# Fitting a nanobody to ribosomal protein uL24

One valine on the surface of uL24 offers a binder two things at once: a greasy side chain to lean on and a stretch of strand backbone to pair with. Our target was this bacterial protein of the large ribosomal subunit, and our binder was a nanobody, numbered sequentially along its chain. Every structure and outcome here was computed, and nothing was measured.

The target sequence: MLKTVKAKRAVEKPHIKKDDTVVILTGDDAGKKGRVLQVNPAKGQAYVEGVNYTKRHQKPSKKIGKGGIIQKEGPVTLSRVGLLCTKCNKVTRATIVVQNGETSRICKLCNEPIGRK

The starting nanobody: QVQLQESGGGLVQAGGSLRLSCATSTHISSLKFMAWFRQAPGKEREFVAVLNIEYGYTDYANSVKNRFTISRDNAKNTVYLQMNSLKPEDTAVYYCAARVNQPGKYKASEFDNWGQGTQVTVSS

Structure prediction before any mutation:
Amino acid sequence: MLKTVKAKRAVEKPHIKKDDTVVILTGDDAGKKGRVLQVNPAKGQAYVEGVNYTKRHQKPSKKIGKGGIIQKEGPVTLSRVGLLCTKCNKVTRATIVVQNGETSRICKLCNEPIGRK
Amino acid sequence: QVQLQESGGGLVQAGGSLRLSCATSTHISSLKFMAWFRQAPGKEREFVAVLNIEYGYTDYANSVKNRFTISRDNAKNTVYLQMNSLKPEDTAVYYCAARVNQPGKYKASEFDNWGQGTQVTVSS
């Protein structure tokens, strides 16, 4: 018996992956370029190297010794992040191409591959 | 010392369209951001739209999103603001602005080069 229930996407498939180069499009960090450290698709967030530093209390440990306040990247909403094609140096979108079972991302502006697959 | 010259303002009925132009005295490629701001009577100058020259992307204030489009013509060293579906609350003096330095917030205080402004009046 086939079900007729419509499935609704919880989150759009993100175009941004770990290690992508991105630019922050708006807010305090608008125009900053950085590497994606982590993506949280469920929350629609990413962590970008050098962006949105927040202060944390780091507890003392054997390796660190006396703890203190350190800075770490905080989350950035994915809607504020633009994928940068390093070939043409423009914020772009990617076309997904599947060939021989392998997925690759192609820059819509210059048609060159974007990062690793 | 970038010189900016706005044009294309005027009187238009609500629902109408206008296209503003901003000519620059230098090659656009020497700038980091070009933006439009506006100032209504009795209000502070507010952000409308920005074009990031280096990375080729745009951003807009929420109040104009999907109605206004910023664009450029590199050959003419000109940036445009296409304003569609105009509302009386869009009435203001519109200013072109530019930055040559590291980007930050889209606030008037972050821009160091300004045009003289062009009046846009939208009648109801």

That valine was the target's V91, which lay near V23, L84 and the loop from L25 to A30. The nanobody's CDR2 reached the strands through Y55 and Y57, while its CDR3 met the loop through P103, K105 and Y106. A script chose the replacements, building each candidate on the running best.

## N52M and Y57F

It seemed that N52M and Y57F, placed in the starting design, were favorable to predicted binding. In CDR2, N52 had only grazed the target's G31, whereas methionine packed against both G31 and V23. Phenylalanine at 57 kept the tyrosine's contacts with target L25 and V91, but gave up V23 and the hydrogen bonds to the backbone of I24 and G31. The binder's Y106 also slipped off target T26.

Nonpolar packing may have repaid the lost hydrogen bonds, though neither replacement was tried alone. Both were carried forward in the new running best.

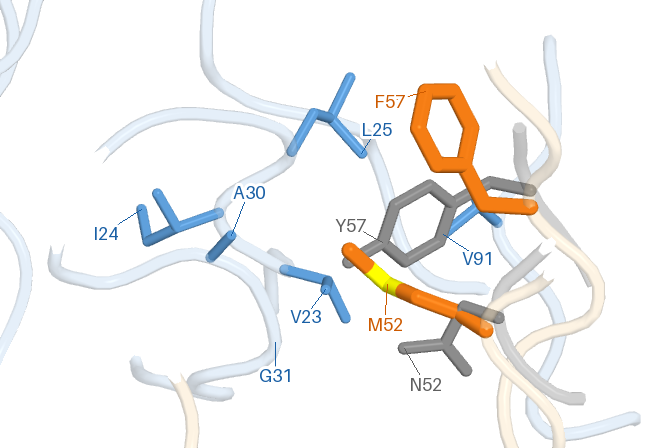
N52M and Y57F beside target V23, L25, G31 and V91, with old side chains gray, new ones orange and target residues blue. Dashes in these pictures mark polar contacts in a single prediction; the text counts only contacts that most of the models share.

## Y55H and F57T

The Y55H and F57T changes seemed to hurt predicted binding badly. The binder's Y55 had rested on target V23, K33, L84 and N89 and made a backbone hydrogen bond with V91, while F57 covered L25 and V91. The candidate found no reliable placement. Smaller, more polar side chains probably covered this greasy patch poorly.

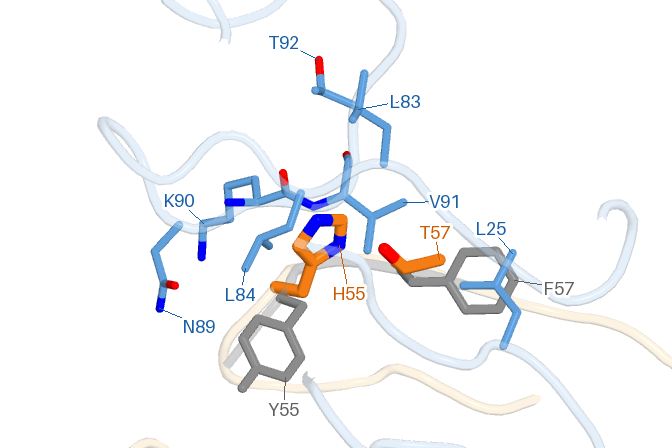
Y55H and F57T laid onto the earlier pose, near target L25, L84, N89 and V91.

## Y55F, D59Y and N101T

With Y55F, D59Y and N101T applied, contact with the target was expected to weaken greatly. Phenylalanine kept all of Y55's contacts. In CDR2, D59 had brushed target T26, but tyrosine found no steady partner, and position 101 in CDR3 had none before or after.

The losses lay elsewhere in CDR3: P103 left target K32, G104 lost its backbone hydrogen bond to A30, and K105 stopped packing on D28, although Q102 gained A30. This suggested a shifted loop, without telling us which replacement moved it.

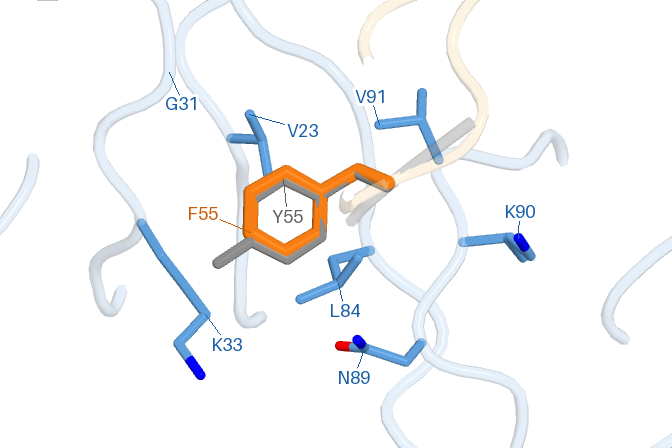
Y55F among target V23, K33, L84, N89 and V91.

## Y55F, D59Y and R99K

The binder was changed by Y55F, D59Y and R99K, and what followed was severe predicted impairment. No convincing complex emerged. R99, in CDR3, had made no steady target contact, and phenylalanine had just preserved the contacts at 55, so the contacts alone did not explain this result.

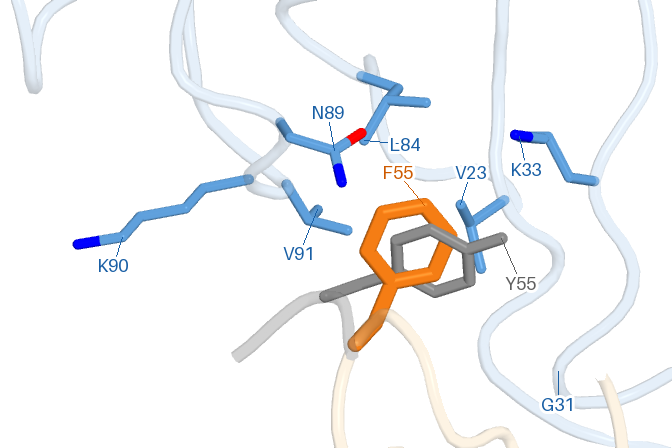
Y55F beside target V23, K33, L84 and V91.

## F33L, I53S and Y55Q

It seemed that F33L, I53S and Y55Q were strongly unfavorable to modelled binding. The binder's F33, in CDR1, had lightly touched target A30 and G31, and I53 had just reached K90. Glutamine at 55 put a flexible, polar chain where a ring had lain against target V23 and L84. That was a plausible reason for the uncertain pose, but the other replacements could have contributed.

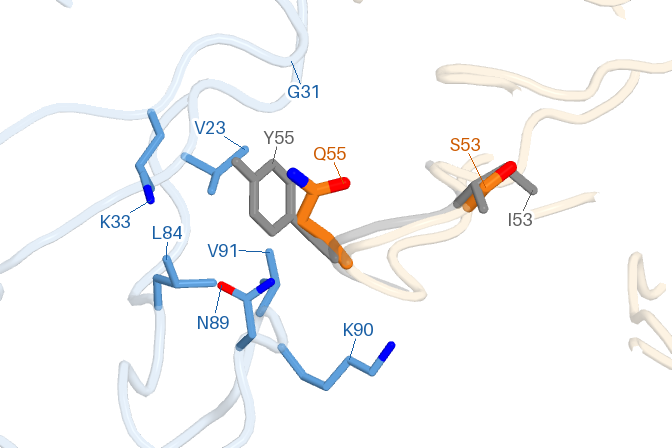
Y55Q and I53S laid onto the earlier pose, near target V23, L84, K90 and V91.

## Y55V, K105R and Y106K

The Y55V, K105R and Y106K changes seemed to do great harm to predicted binding. In CDR3, K105 had packed on target G27 and D28 and formed a salt bridge with D28, while Y106 lay on A30 and hydrogen-bonded to the L25 backbone. Arginine kept the charge at 105, but rings were gone from both 55 and 106, perhaps explaining why no dependable pose remained.

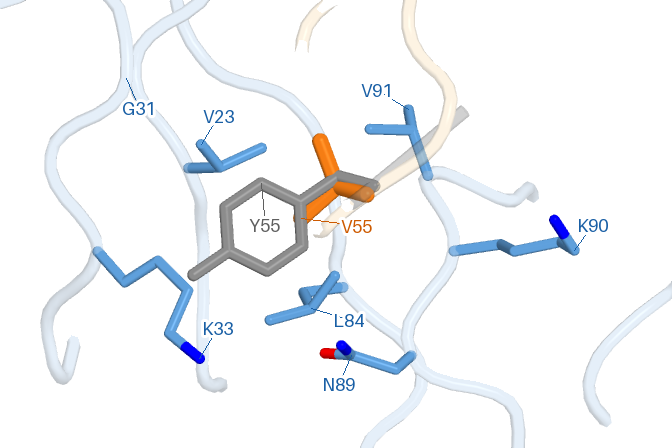
Y55V among target V23, K33, L84 and V91.

## Y55S and F57V

With Y55S and F57V applied, the modelled hold on the target weakened sharply. Both CDR2 rings had packed around the target's V91, and the candidate could not be placed with confidence. Serine and valine were probably too short to span the surface from target L25 to L84.

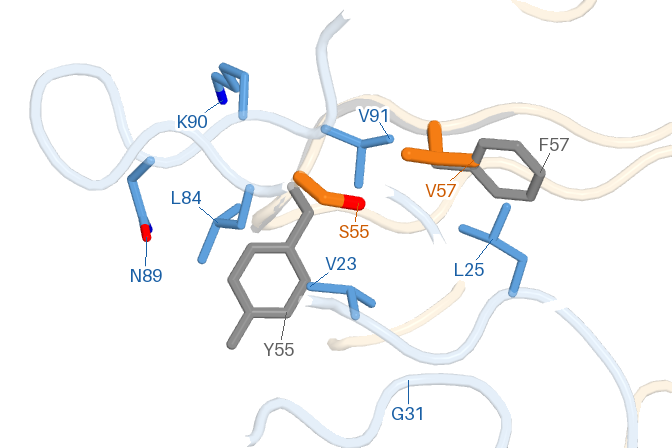
Y55S and F57V laid onto the earlier pose, near target V23, L25, L84 and V91.

## F57L and Y106R

F57L and Y106R went in together, and a large predicted loss of binding followed. Leucine was still greasy, but lacked the flat face that F57 had set against target L25 and V91. Arginine brought a charge to where Y106 had met target A30 and the L25 backbone. With no trustworthy pose, we could not separate their effects.

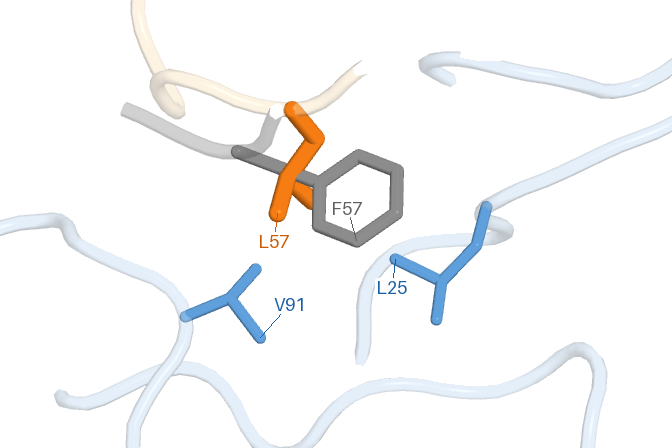
F57L beside target L25 and V91.

## Y55L, G56N and G104D

It seemed that Y55L, G56N and G104D were highly unfavorable to predicted binding. Besides losing the ring at 55, the binder lost G56, which grazed target K90, and G104, which bonded to the backbone of A30. No settled pose was found. Glycine permits turns that other residues resist, and an aspartate at 104 might also have been repelled by target D28 and D29.

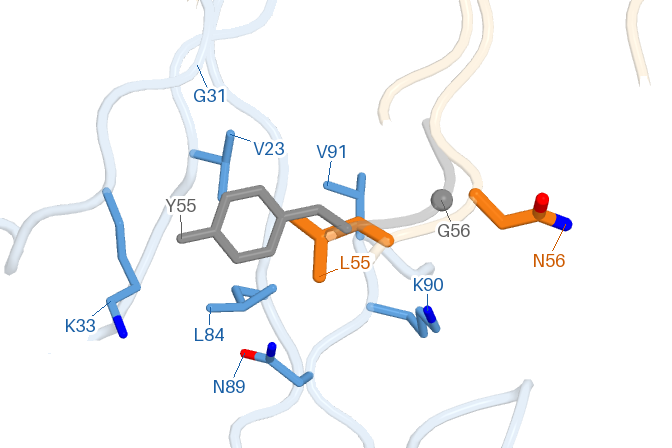
Y55L and G56N laid onto the earlier pose, near target V23, L84, K90 and V91.

## E54S, P103V and Y106L

The E54S, P103V and Y106L changes seemed to cost a great deal of predicted binding. The binder's E54 had hydrogen-bonded to target N89 and, through backbone, to K90, whereas serine only skimmed them. Valine at 103 kept proline's packing on target G31 and K32. Leucine at 106 lost the A30 contact and the hydrogen bond to L25, which it merely brushed.

The binder's K105 gained a backbone bond to target G27, but the losses at 54 and 106 apparently outweighed it.

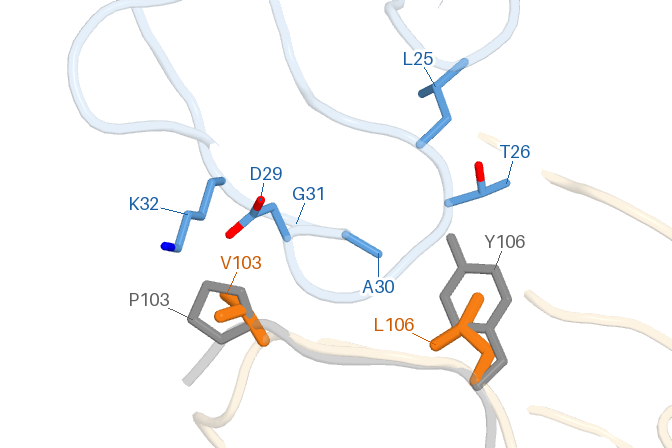
P103V and Y106L near target L25, A30, G31 and K32.

## Y55F, D59Y and E110Q

With Y55F, D59Y and E110Q applied, contact with the target was expected to strengthen. F55 retained the tyrosine's contacts, suggesting that the hydroxyl was dispensable. This time Y59 packed on target T26, which aspartate had scarcely reached. The binder's Y106 regained T26, and K105 added a backbone hydrogen bond to target G27.

Position 110, in CDR3, had no steady target contact with either residue. Yet the same CDR2 pair had fared far worse alongside N101T or R99K, so the accompanying CDR3 replacement appeared to matter, perhaps through loop shape. All three replacements entered the running best.

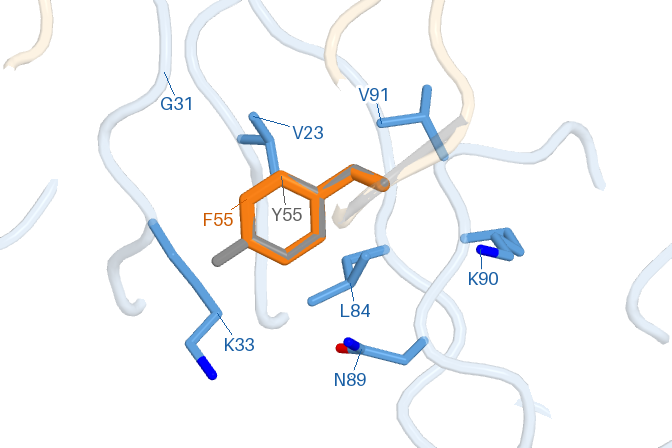
Y55F against target V23, K33, L84, N89 and V91.

## R99K and N101T

The binder was changed by R99K and N101T, and the predicted result was a steep drop in binding. Neither position held the target steadily, before or after. However, the binder's K32, in CDR1, lost its packing and hydrogen bond with target G31, and K105 lost its backbone bond to G27. New contacts from M52 to target L25 and from Q102 to G31 did not compensate. We could infer that R99, N101 or both supported the loops indirectly.

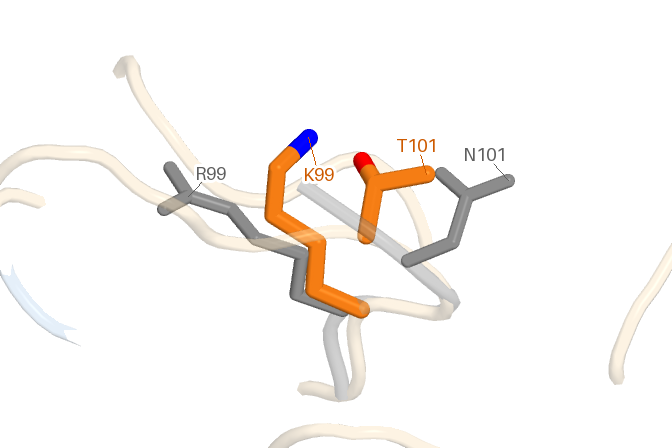
R99K and N101T, with no target residue close enough to draw.

## R99K, V100L and N101T

It seemed that R99K, V100L and N101T were unfavorable to predicted binding. None of these CDR3 positions made steady target contact, and the gains and losses elsewhere matched the previous candidate's. The setback was smaller, so V100L appeared to soften it, for reasons the contacts did not reveal.

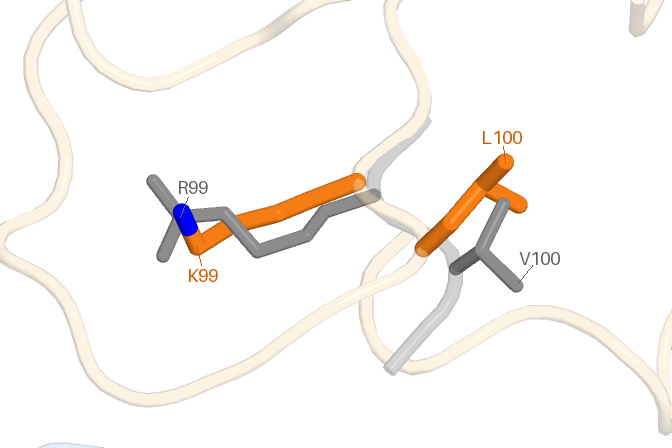
R99K and V100L, with no target residue near enough to show.

## I53M, Y59W and P103L

The I53M, Y59W and P103L changes seemed to hurt modelled binding considerably. Methionine lost I53's light touch on target K90, and tryptophan lost Y59's packing on T26. Leucine gave up proline's seat on target K32 and only skimmed G27 through A30. The binder's own K32 also left target G31, and Y106 left T26. The bulkier residues at 59 and 103 may have fitted the target loop poorly.

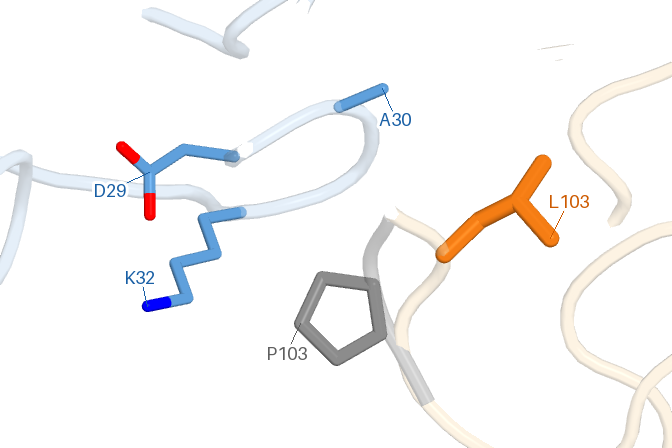
P103L near target D29, A30 and K32.

## G56L, F57M and Y59F

With G56L, F57M and Y59F applied, binding was predicted to weaken markedly, and no reliable pose survived. Leucine added bulk to CDR2 near target K90, methionine replaced the ring on L25 and V91, and phenylalanine removed a hydroxyl from the residue on T26. Losing the glycine or the ring at 57 looked the likelier cause, though neither was isolated.

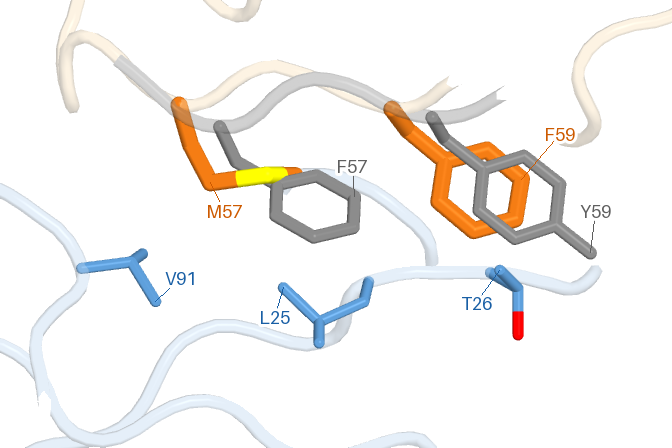
F57M and Y59F beside target L25, T26 and V91.

## F33M, F57H and Y106M

The binder received F33M, F57H and Y106M, and a major predicted impairment followed. F33 had packed on target G31, F57 on L25 and V91, and Y106 on L25, T26 and A30. The candidate had no credible placement. Flexible methionines and a smaller, polar histidine presumably could not reproduce those broad aromatic surfaces.

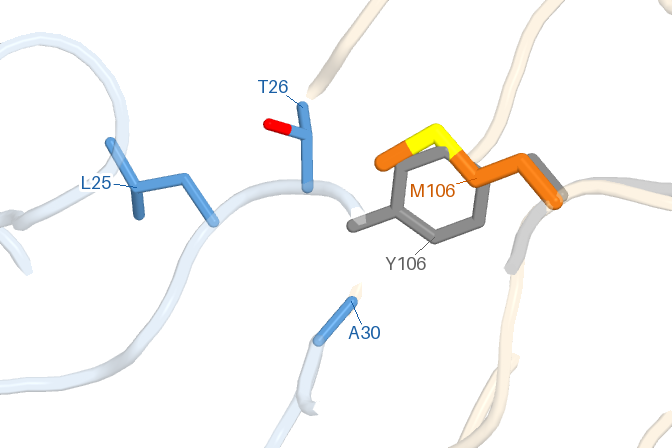
Y106M laid onto the earlier pose, near target L25, T26 and A30.

## The resulting design

The best design overall carried N52M, Y55F, Y57F, D59Y and E110Q. It was predicted to bind far better than the starting nanobody, with a confidently modelled interface.

Its sequence: QVQLQESGGGLVQAGGSLRLSCATSTHISSLKFMAWFRQAPGKEREFVAVLMIEFGFTYYANSVKNRFTISRDNAKNTVYLQMNSLKPEDTAVYYCAARVNQPGKYKASQFDNWGQGTQVTVSS

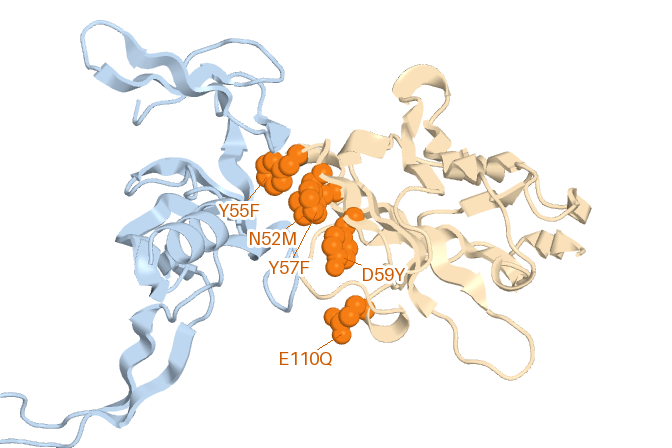
The whole final complex, with the target pale blue, the binder pale orange and side chains that differ from the start as orange spheres.

## What this target wants from a binder

The predictions favored aromatic CDR2 residues around the target's V91. Binder position 55 took tyrosine or phenylalanine against target V23, K33, L84 and N89, with its backbone bonded to V91. Position 57 took either ring against L25 and V91. The best design added methionine at 52 over target V23 and G31 and tyrosine at 59 on T26, while E54 kept a backbone hydrogen bond to K90.

Along the target's loop, the predictions favored the original CDR3 contacts: lysine at 105 for the acidic D28, tyrosine at 106 for L25, T26 and A30, glycine at 104 for the A30 backbone, and proline at 103 beside target K32. The binder's K32 and F33 covered target G31.

They argued against smaller or nonaromatic side chains at 55, 57 and 106, against replacing the glycines at 56 and 104, and against disturbing R99 and N101, even though those two made no steady target contact. Because every replacement came with others, these remained predicted preferences of combinations, and the share owed to most single residues was uncertain.